Shaping a nanobody against a Flavobacteriaceae HPt domain

A site that mixes oily side chains with histidines, lysines and acids poses a chemical problem: how can a binder cover the nonpolar surface while accommodating the polar groups beside it? Here that site is a largely helical face of an HPt domain-containing protein from Flavobacteriaceae, and the binder is a nanobody. All structures and effects on binding come from computer prediction, not measurement.

Target sequence: MEKPNLNYINNLSGNDDAFRGKIINTLKKELPKEVKEYYDQIEKGYFTEAAQIIHKIKHKIGIMGMEKSYYLTEEFERNLKNQSADSNAELKVEFNKILSTMQDFVDSL

Starting nanobody: QLQLVESGGGLVQAGGSMRLSCAASRNIDFLFMGWHRQAPGKQRELVAKIVLSLTDYADSVKGRFTISRDNTKNTVYLQMNSLKVEDTAVYYCAAFEPPKGRQYWGQGTQVTVSS

In silico complex, binder last:
Amino acid sequence: MEKPNLNYINNLSGNDDAFRGKIINTLKKELPKEVKEYYDQIEKGYFTEAAQIIHKIKHKIGIMGMEKSYYLTEEFERNLKNQSADSNAELKVEFNKILSTMQDFVDSL
Amino acid sequence: QLQLVESGGGLVQAGGSMRLSCAASRNIDFLFMGWHRQAPGKQRELVAKIVLSLTDYADSVKGRFTISRDNTKNTVYLQMNSLKVEDTAVYYCAAFEPPKGRQYWGQGTQVTVSS
Repeated sequence: MEKPNLNYINNLSGNDDAFRGKIINTLKKELPKEVKEYYDQIEKGYFTEAAQIIHKIKHKIGIMGMEKSYYLTEEFERNLKNQSADSNAELKVEFNKILSTMQDFVDSL
Repeated sequence: QLQLVESGGGLVQAGGSMRLSCAASRNIDFLFMGWHRQAPGKQRELVAKIVLSLTDYADSVKGRFTISRDNTKNTVYLQMNSLKVEDTAVYYCAAFEPPKGRQYWGQGTQVTVSS
């Protein structure tokens, strides 16, 4: 399983500990809300709405250095926008794993 | 590959305003983007940066400059108000791509503030 990390955030923040802290606090504040919203939308079958929230989560995946997960998430987002039912089951399972991994990491920060 | 092209520089009188644009060749939604500047004989310095919904500024430009991003146009802007002669510099757009922060720089655009 691809693991999240702070390498990208640290490189961007450099010696600016306050800015680094703002980025981390933004992740802690927004991610749980976005994950909950995603599950609510996908459970209701609102695929266009789910794709919109996936788009936000995808950015956080990228910032936490999960490159493979980012592109998997991009494919899933695209498939939901196109309302392709047959191509989503495996990506949905993998995306759920990504979300769990992200939440654990962010909670530990 | 990511290409960055700055535009909007030129000559402006002190106290005036100017808006710089940085057009990206692809999606920039998750990139850390920034504006840097280099005055003659000086080191390049960070002016403004944007990531997610967060922005930050060098002390010398706080309250006068605003960085913004239009993801539908893949463009980052720098709105510069209340310009001073000391703002004269070449302004560079930069992007840092995850996960390792691979760096991309534009060619630069000259801003000259006359008194």

Numbering is sequential along each chain, and residues belong to the nanobody unless marked as the target's. Each round applies swaps to the template, the best design so far.

Problem 1. L52 rests on target I63, and D56 on target F19 near target D16. F96 and P98 both touch target Y8, and reach target L12 and G62 respectively. What does L52I/D56S/F96V/P98Y do?

Solution. The rank barely moves, so the template stays. S56 hydrogen-bonds to target D16 and Y98 adds target L12, while I52 and V96 make only glancing contacts. Gains and losses may cancel.

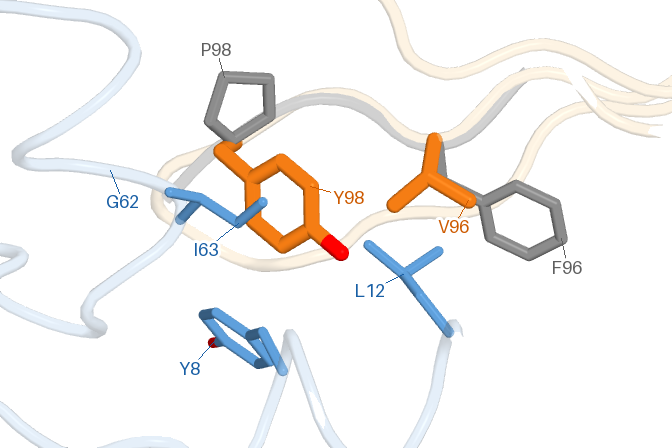
P98Y/F96V near target Y8, L12, G62 and I63, with the old binder overlaid on the new pose (old side chains gray, new orange, target blue). These views use one predicted model apiece and draw its polar contacts as dashes; only those that persist from model to model count as bonds in the text.

Problem 2. L54 in CDR2 lies against target F19, K22 and I23. How does L54E fare?

Solution. Predicted binding is about the same, and leucine stays. E54 gives up target I23 but hydrogen-bonds to target T26, which may compensate.

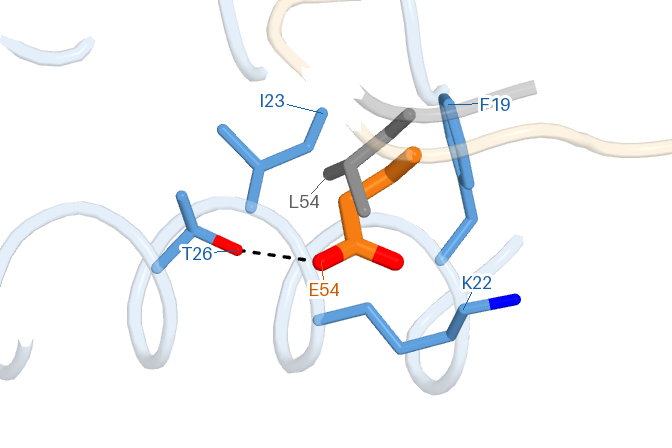
L54E with target F19, K22, I23 and T26.

Problem 3. D56 in CDR2 touches target F19 and sits near another acid, target D16. What follows from D56I?

Solution. It ranks lower and is dropped. I56 still touches target F19, but V51 loses target I23. An oily group is probably a poor neighbor for the target's aspartate.

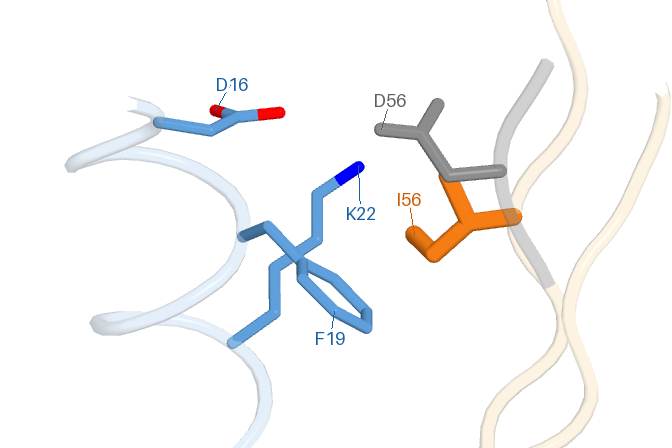
D56I with target D16, F19 and K22.

Problem 4. What happens when L54W replaces the leucine lying on target F19, K22 and I23?

Solution. The variant underperforms in silico and is set aside. Its placement on the target is uncertain, so crowding by the large ring is only a guess.

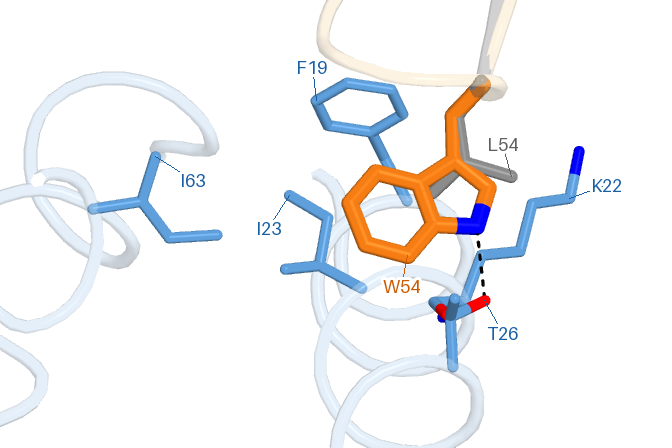
L54W with target F19, K22, I23 and T26.

Problem 5. F32 in CDR1 covers target L12 and F19. Where does F32E rank?

Solution. It ranks lower, leaving the template unchanged. E32 keeps target L12 but loses target F19, and a charge probably pays to shed water beside these nonpolar residues.

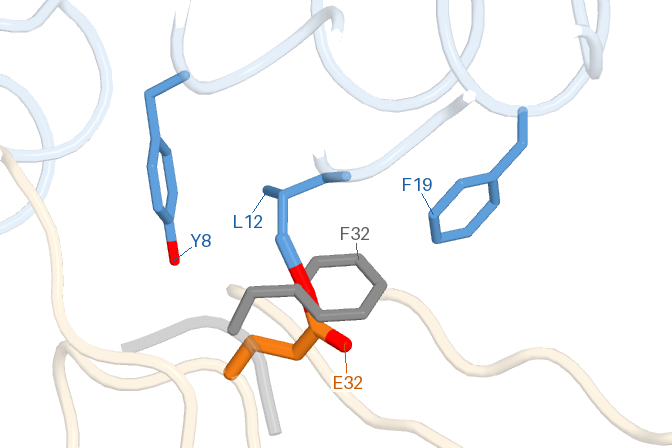
F32E with target Y8, L12 and F19.

Problem 6. L52 in CDR2 leans on target I63. Does L52F change the ranking?

Solution. The two designs rank about level, and leucine is retained. F52 also meets target I63, suggesting that either hydrophobic side chain can do this job.

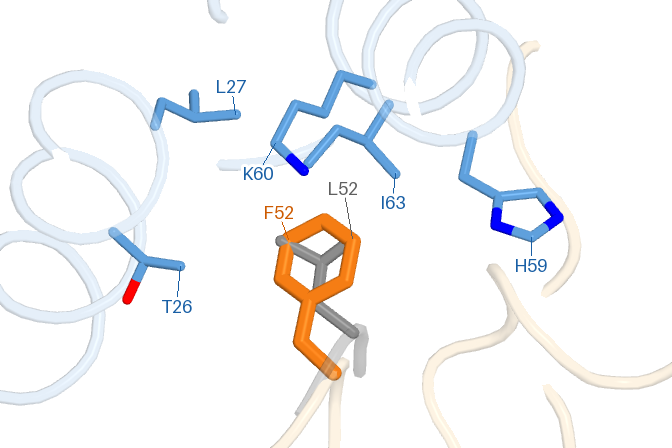
L52F with target T26, L27, H59 and I63.

Problem 7. D29 hydrogen-bonds to target H55 and H59, while V51, L52 and L54 together cover target F19, K22, I23 and I63. How does D29P/V51L/L52Y/L54K compare?

Solution. Predicted binding is weaker, and none of the swaps is kept. Proline cannot make aspartate's side-chain hydrogen bonds, but with simultaneous changes and no reliable bound structure, the cause stays open.

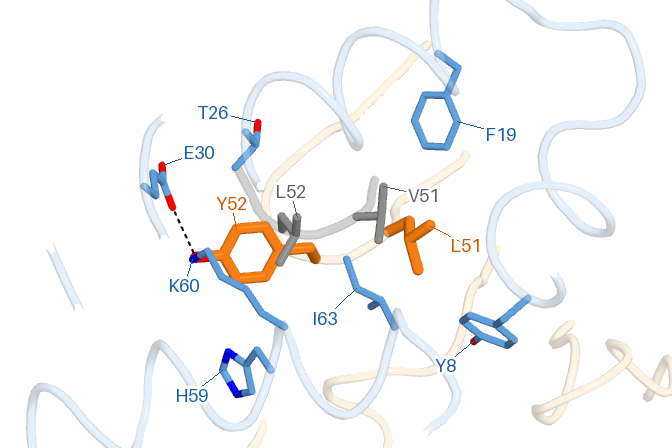
V51L/L52Y with target F19, T26, H59 and I63.

Problem 8. D56 still sits on target F19, close to target D16. What does D56N do?

Solution. It ranks far higher and becomes the template. N56 keeps target F19 and hydrogen-bonds to target D16, while K49 gains a bond to the backbone of target L12. The amide probably turns repulsion into attraction with little change in shape. Removing the charge did not suffice with isoleucine, and serine's similar bond in round 1 came with other swaps that may have masked it.

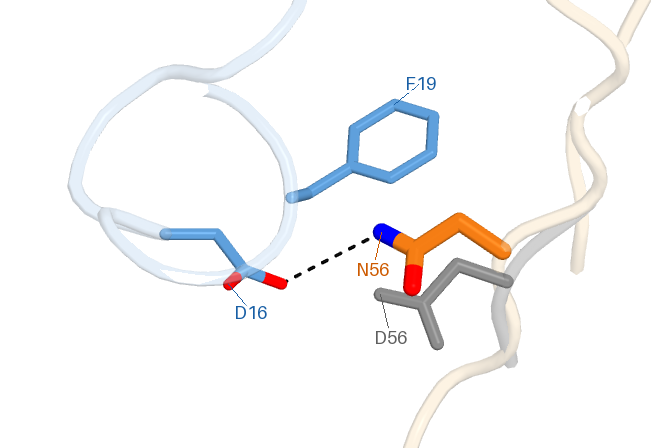
D56N with target D16 and F19.

Problem 9. F96 in CDR3 now rests against target Y8 and L12. How does F96L perform?

Solution. It underperforms in silico, so phenylalanine stays. L96 touches the same residues, although P98 loses a backbone hydrogen bond to target Y8. The loop may shift, but the contacts give no clear explanation.

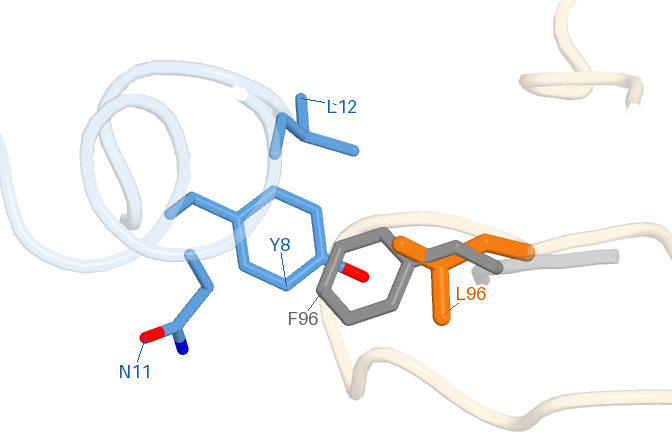
F96L with target Y8, N11 and L12.

Problem 10. P99 in CDR3 lies against target Y70 and Y71. What is the effect of P99K?

Solution. Predicted binding is far weaker, and the swap is discarded. No dependable binding arrangement emerges. Proline's ring may both fit the tyrosines and hold the loop in shape, which flexible lysine would struggle to do.

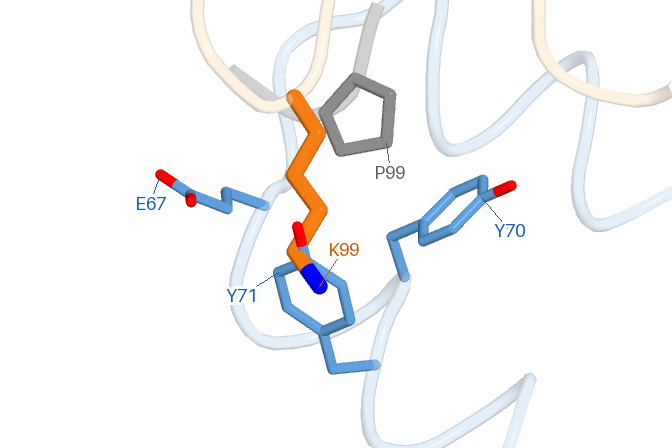
P99K overlaid on the earlier design's pose, with target E67, Y70 and Y71.

Problem 11. F30 in CDR1 contacts target H55, K58 and H59. Where does F30L land?

Solution. It roughly ties with the template and is not adopted. L30 reaches the same residues, so an aromatic ring seems unnecessary here.

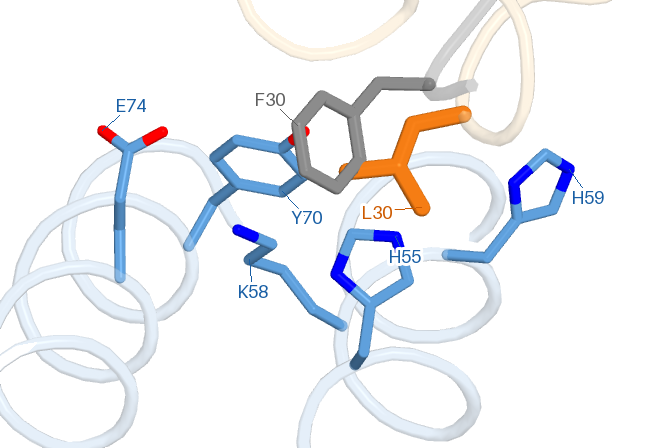
F30L with target H55, K58, H59 and Y70.

Problem 12. V51 in CDR2 nestles among target L12, F19 and I23. What comes of V51T?

Solution. The variant ranks far lower, and valine stays. Of those partners, T51 keeps only target F19. Threonine has nearly valine's shape, so the likely cost is a hydroxyl placed in an oily cluster.

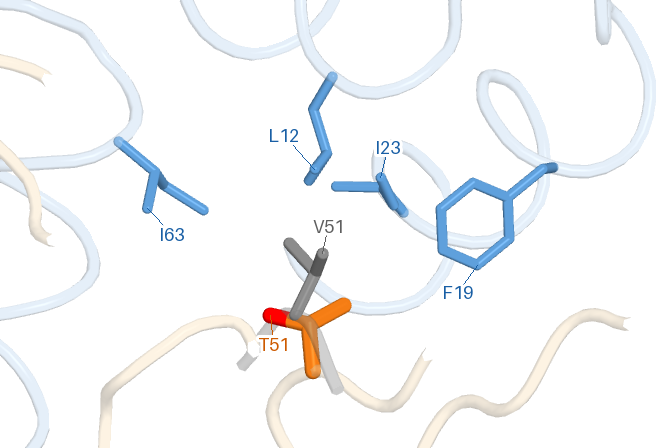
V51T with target L12, F19, I23 and I63.

Problem 13. L52 now touches target H59 and I63. How does L52E fare?

Solution. It underperforms by a wide margin in silico and is dropped. E52 hydrogen-bonds to target H59 but leaves target I63, and V51 loses target F19. The new bond apparently cannot repay the nonpolar packing that leucine or phenylalanine provides.

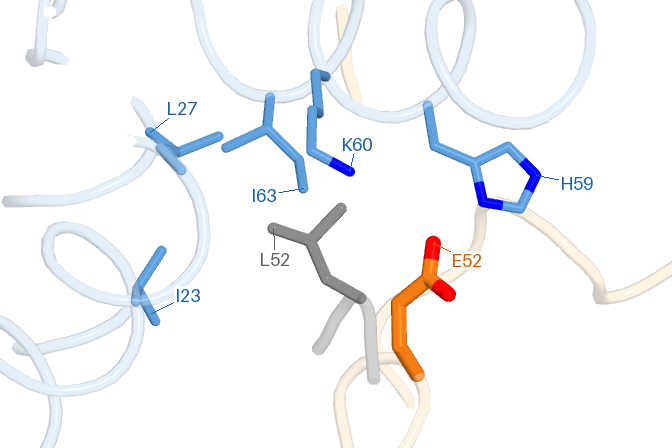
L52E with target I23, L27, H59 and I63.

Problem 14. S53 in CDR2 has no consistent contact with the target. Does S53G matter?

Solution. Predicted binding is stronger, and the swap joins D56N in the template. G53 has no lasting partner either, so contacts do not explain the gain. Glycine may ease the turn between L52 and L54.

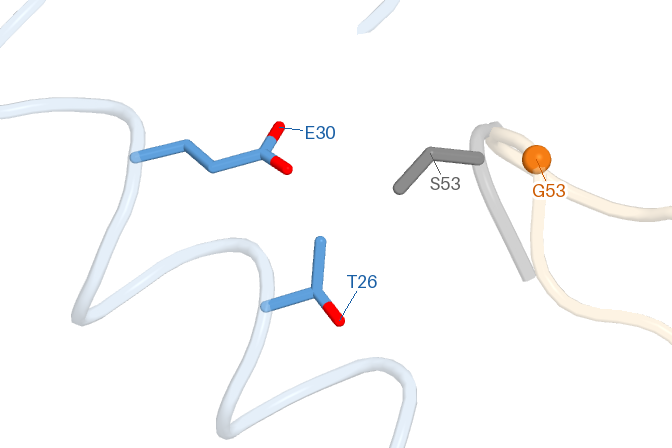
S53G with target T26 and E30.

Problem 15. D29 hydrogen-bonds to target H55, F30 touches target H59 and Y70, F32 meets target L12 and I63, and F96 covers target Y8 and L12. What does D29E/F30L/F32A/F96L do?

Solution. It outperforms the template in silico and replaces it. E29 keeps the bond to target H55, L30 touches target H55 and H59, and A32 retains target L12. L96 adds target N11 and a backbone hydrogen bond to target Y8. Smaller side chains may let the surfaces settle together, since V51 gains target L12 and I23. No single swap earns the credit: on an earlier template, F30L alone was neutral and F96L alone ranked lower.

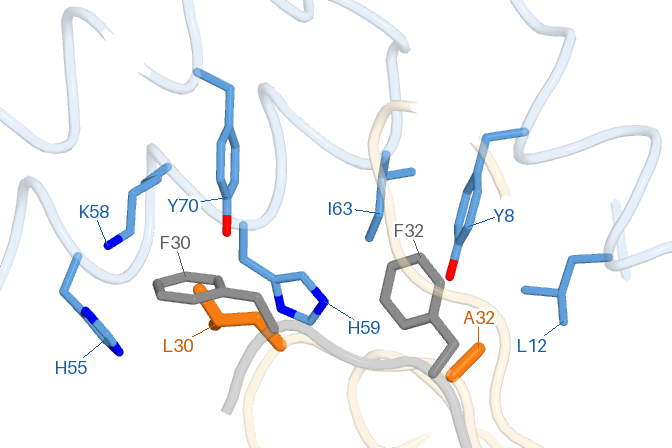
F30L/F32A with target L12, H55, H59, I63 and Y70.

Problem 16. P98 in CDR3 sits against target Y8 and G62. How does P98A compare?

Solution. It ranks lower, so proline stays. A98 has the same partners, which suggests that the difference lies in loop stiffness or closeness of fit.

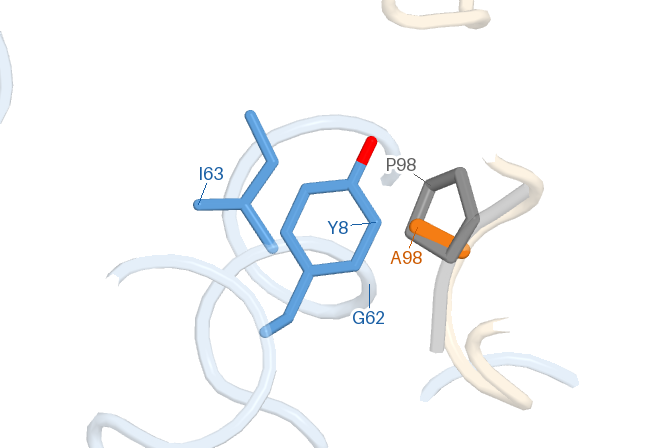
P98A with target Y8, G62 and I63.

The best design comes from round 15 and carries D29E/F30L/F32A/S53G/D56N/F96L. It ranks far higher than the start, with a confidently predicted interface.

Final nanobody: QLQLVESGGGLVQAGGSMRLSCAASRNIELLAMGWHRQAPGKQRELVAKIVLGLTNYADSVKGRFTISRDNTKNTVYLQMNSLKVEDTAVYYCAALEPPKGRQYWGQGTQVTVSS

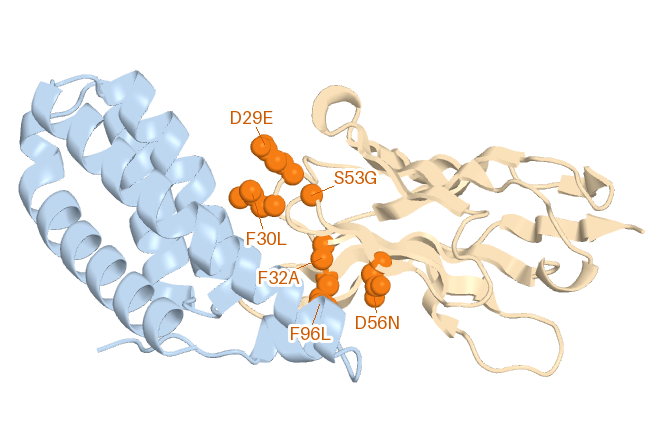
The final complex, with the target pale blue, the nanobody pale orange and side chains that differ from the start as orange spheres.

Against this target, the predictions favor a hydrophobic CDR2 center: valine at 51 against target L12, F19 and I23, and leucine or phenylalanine at 52 against target I63. Beside it they favor glycine at 53, leucine or glutamate at 54, and above all asparagine at 56 as a neutral hydrogen-bond partner for target D16. K49 and K100, never varied, add bonds to the target's L12 backbone and E67 respectively.

Around that center, they favor prolines at 98 and 99, and E29, L30, A32 and L96 as a set facing target H55, H59, L12 and Y8. They disfavor threonine at 51, glutamate at 32 or 52, tryptophan at 54, and aspartate or isoleucine at 56.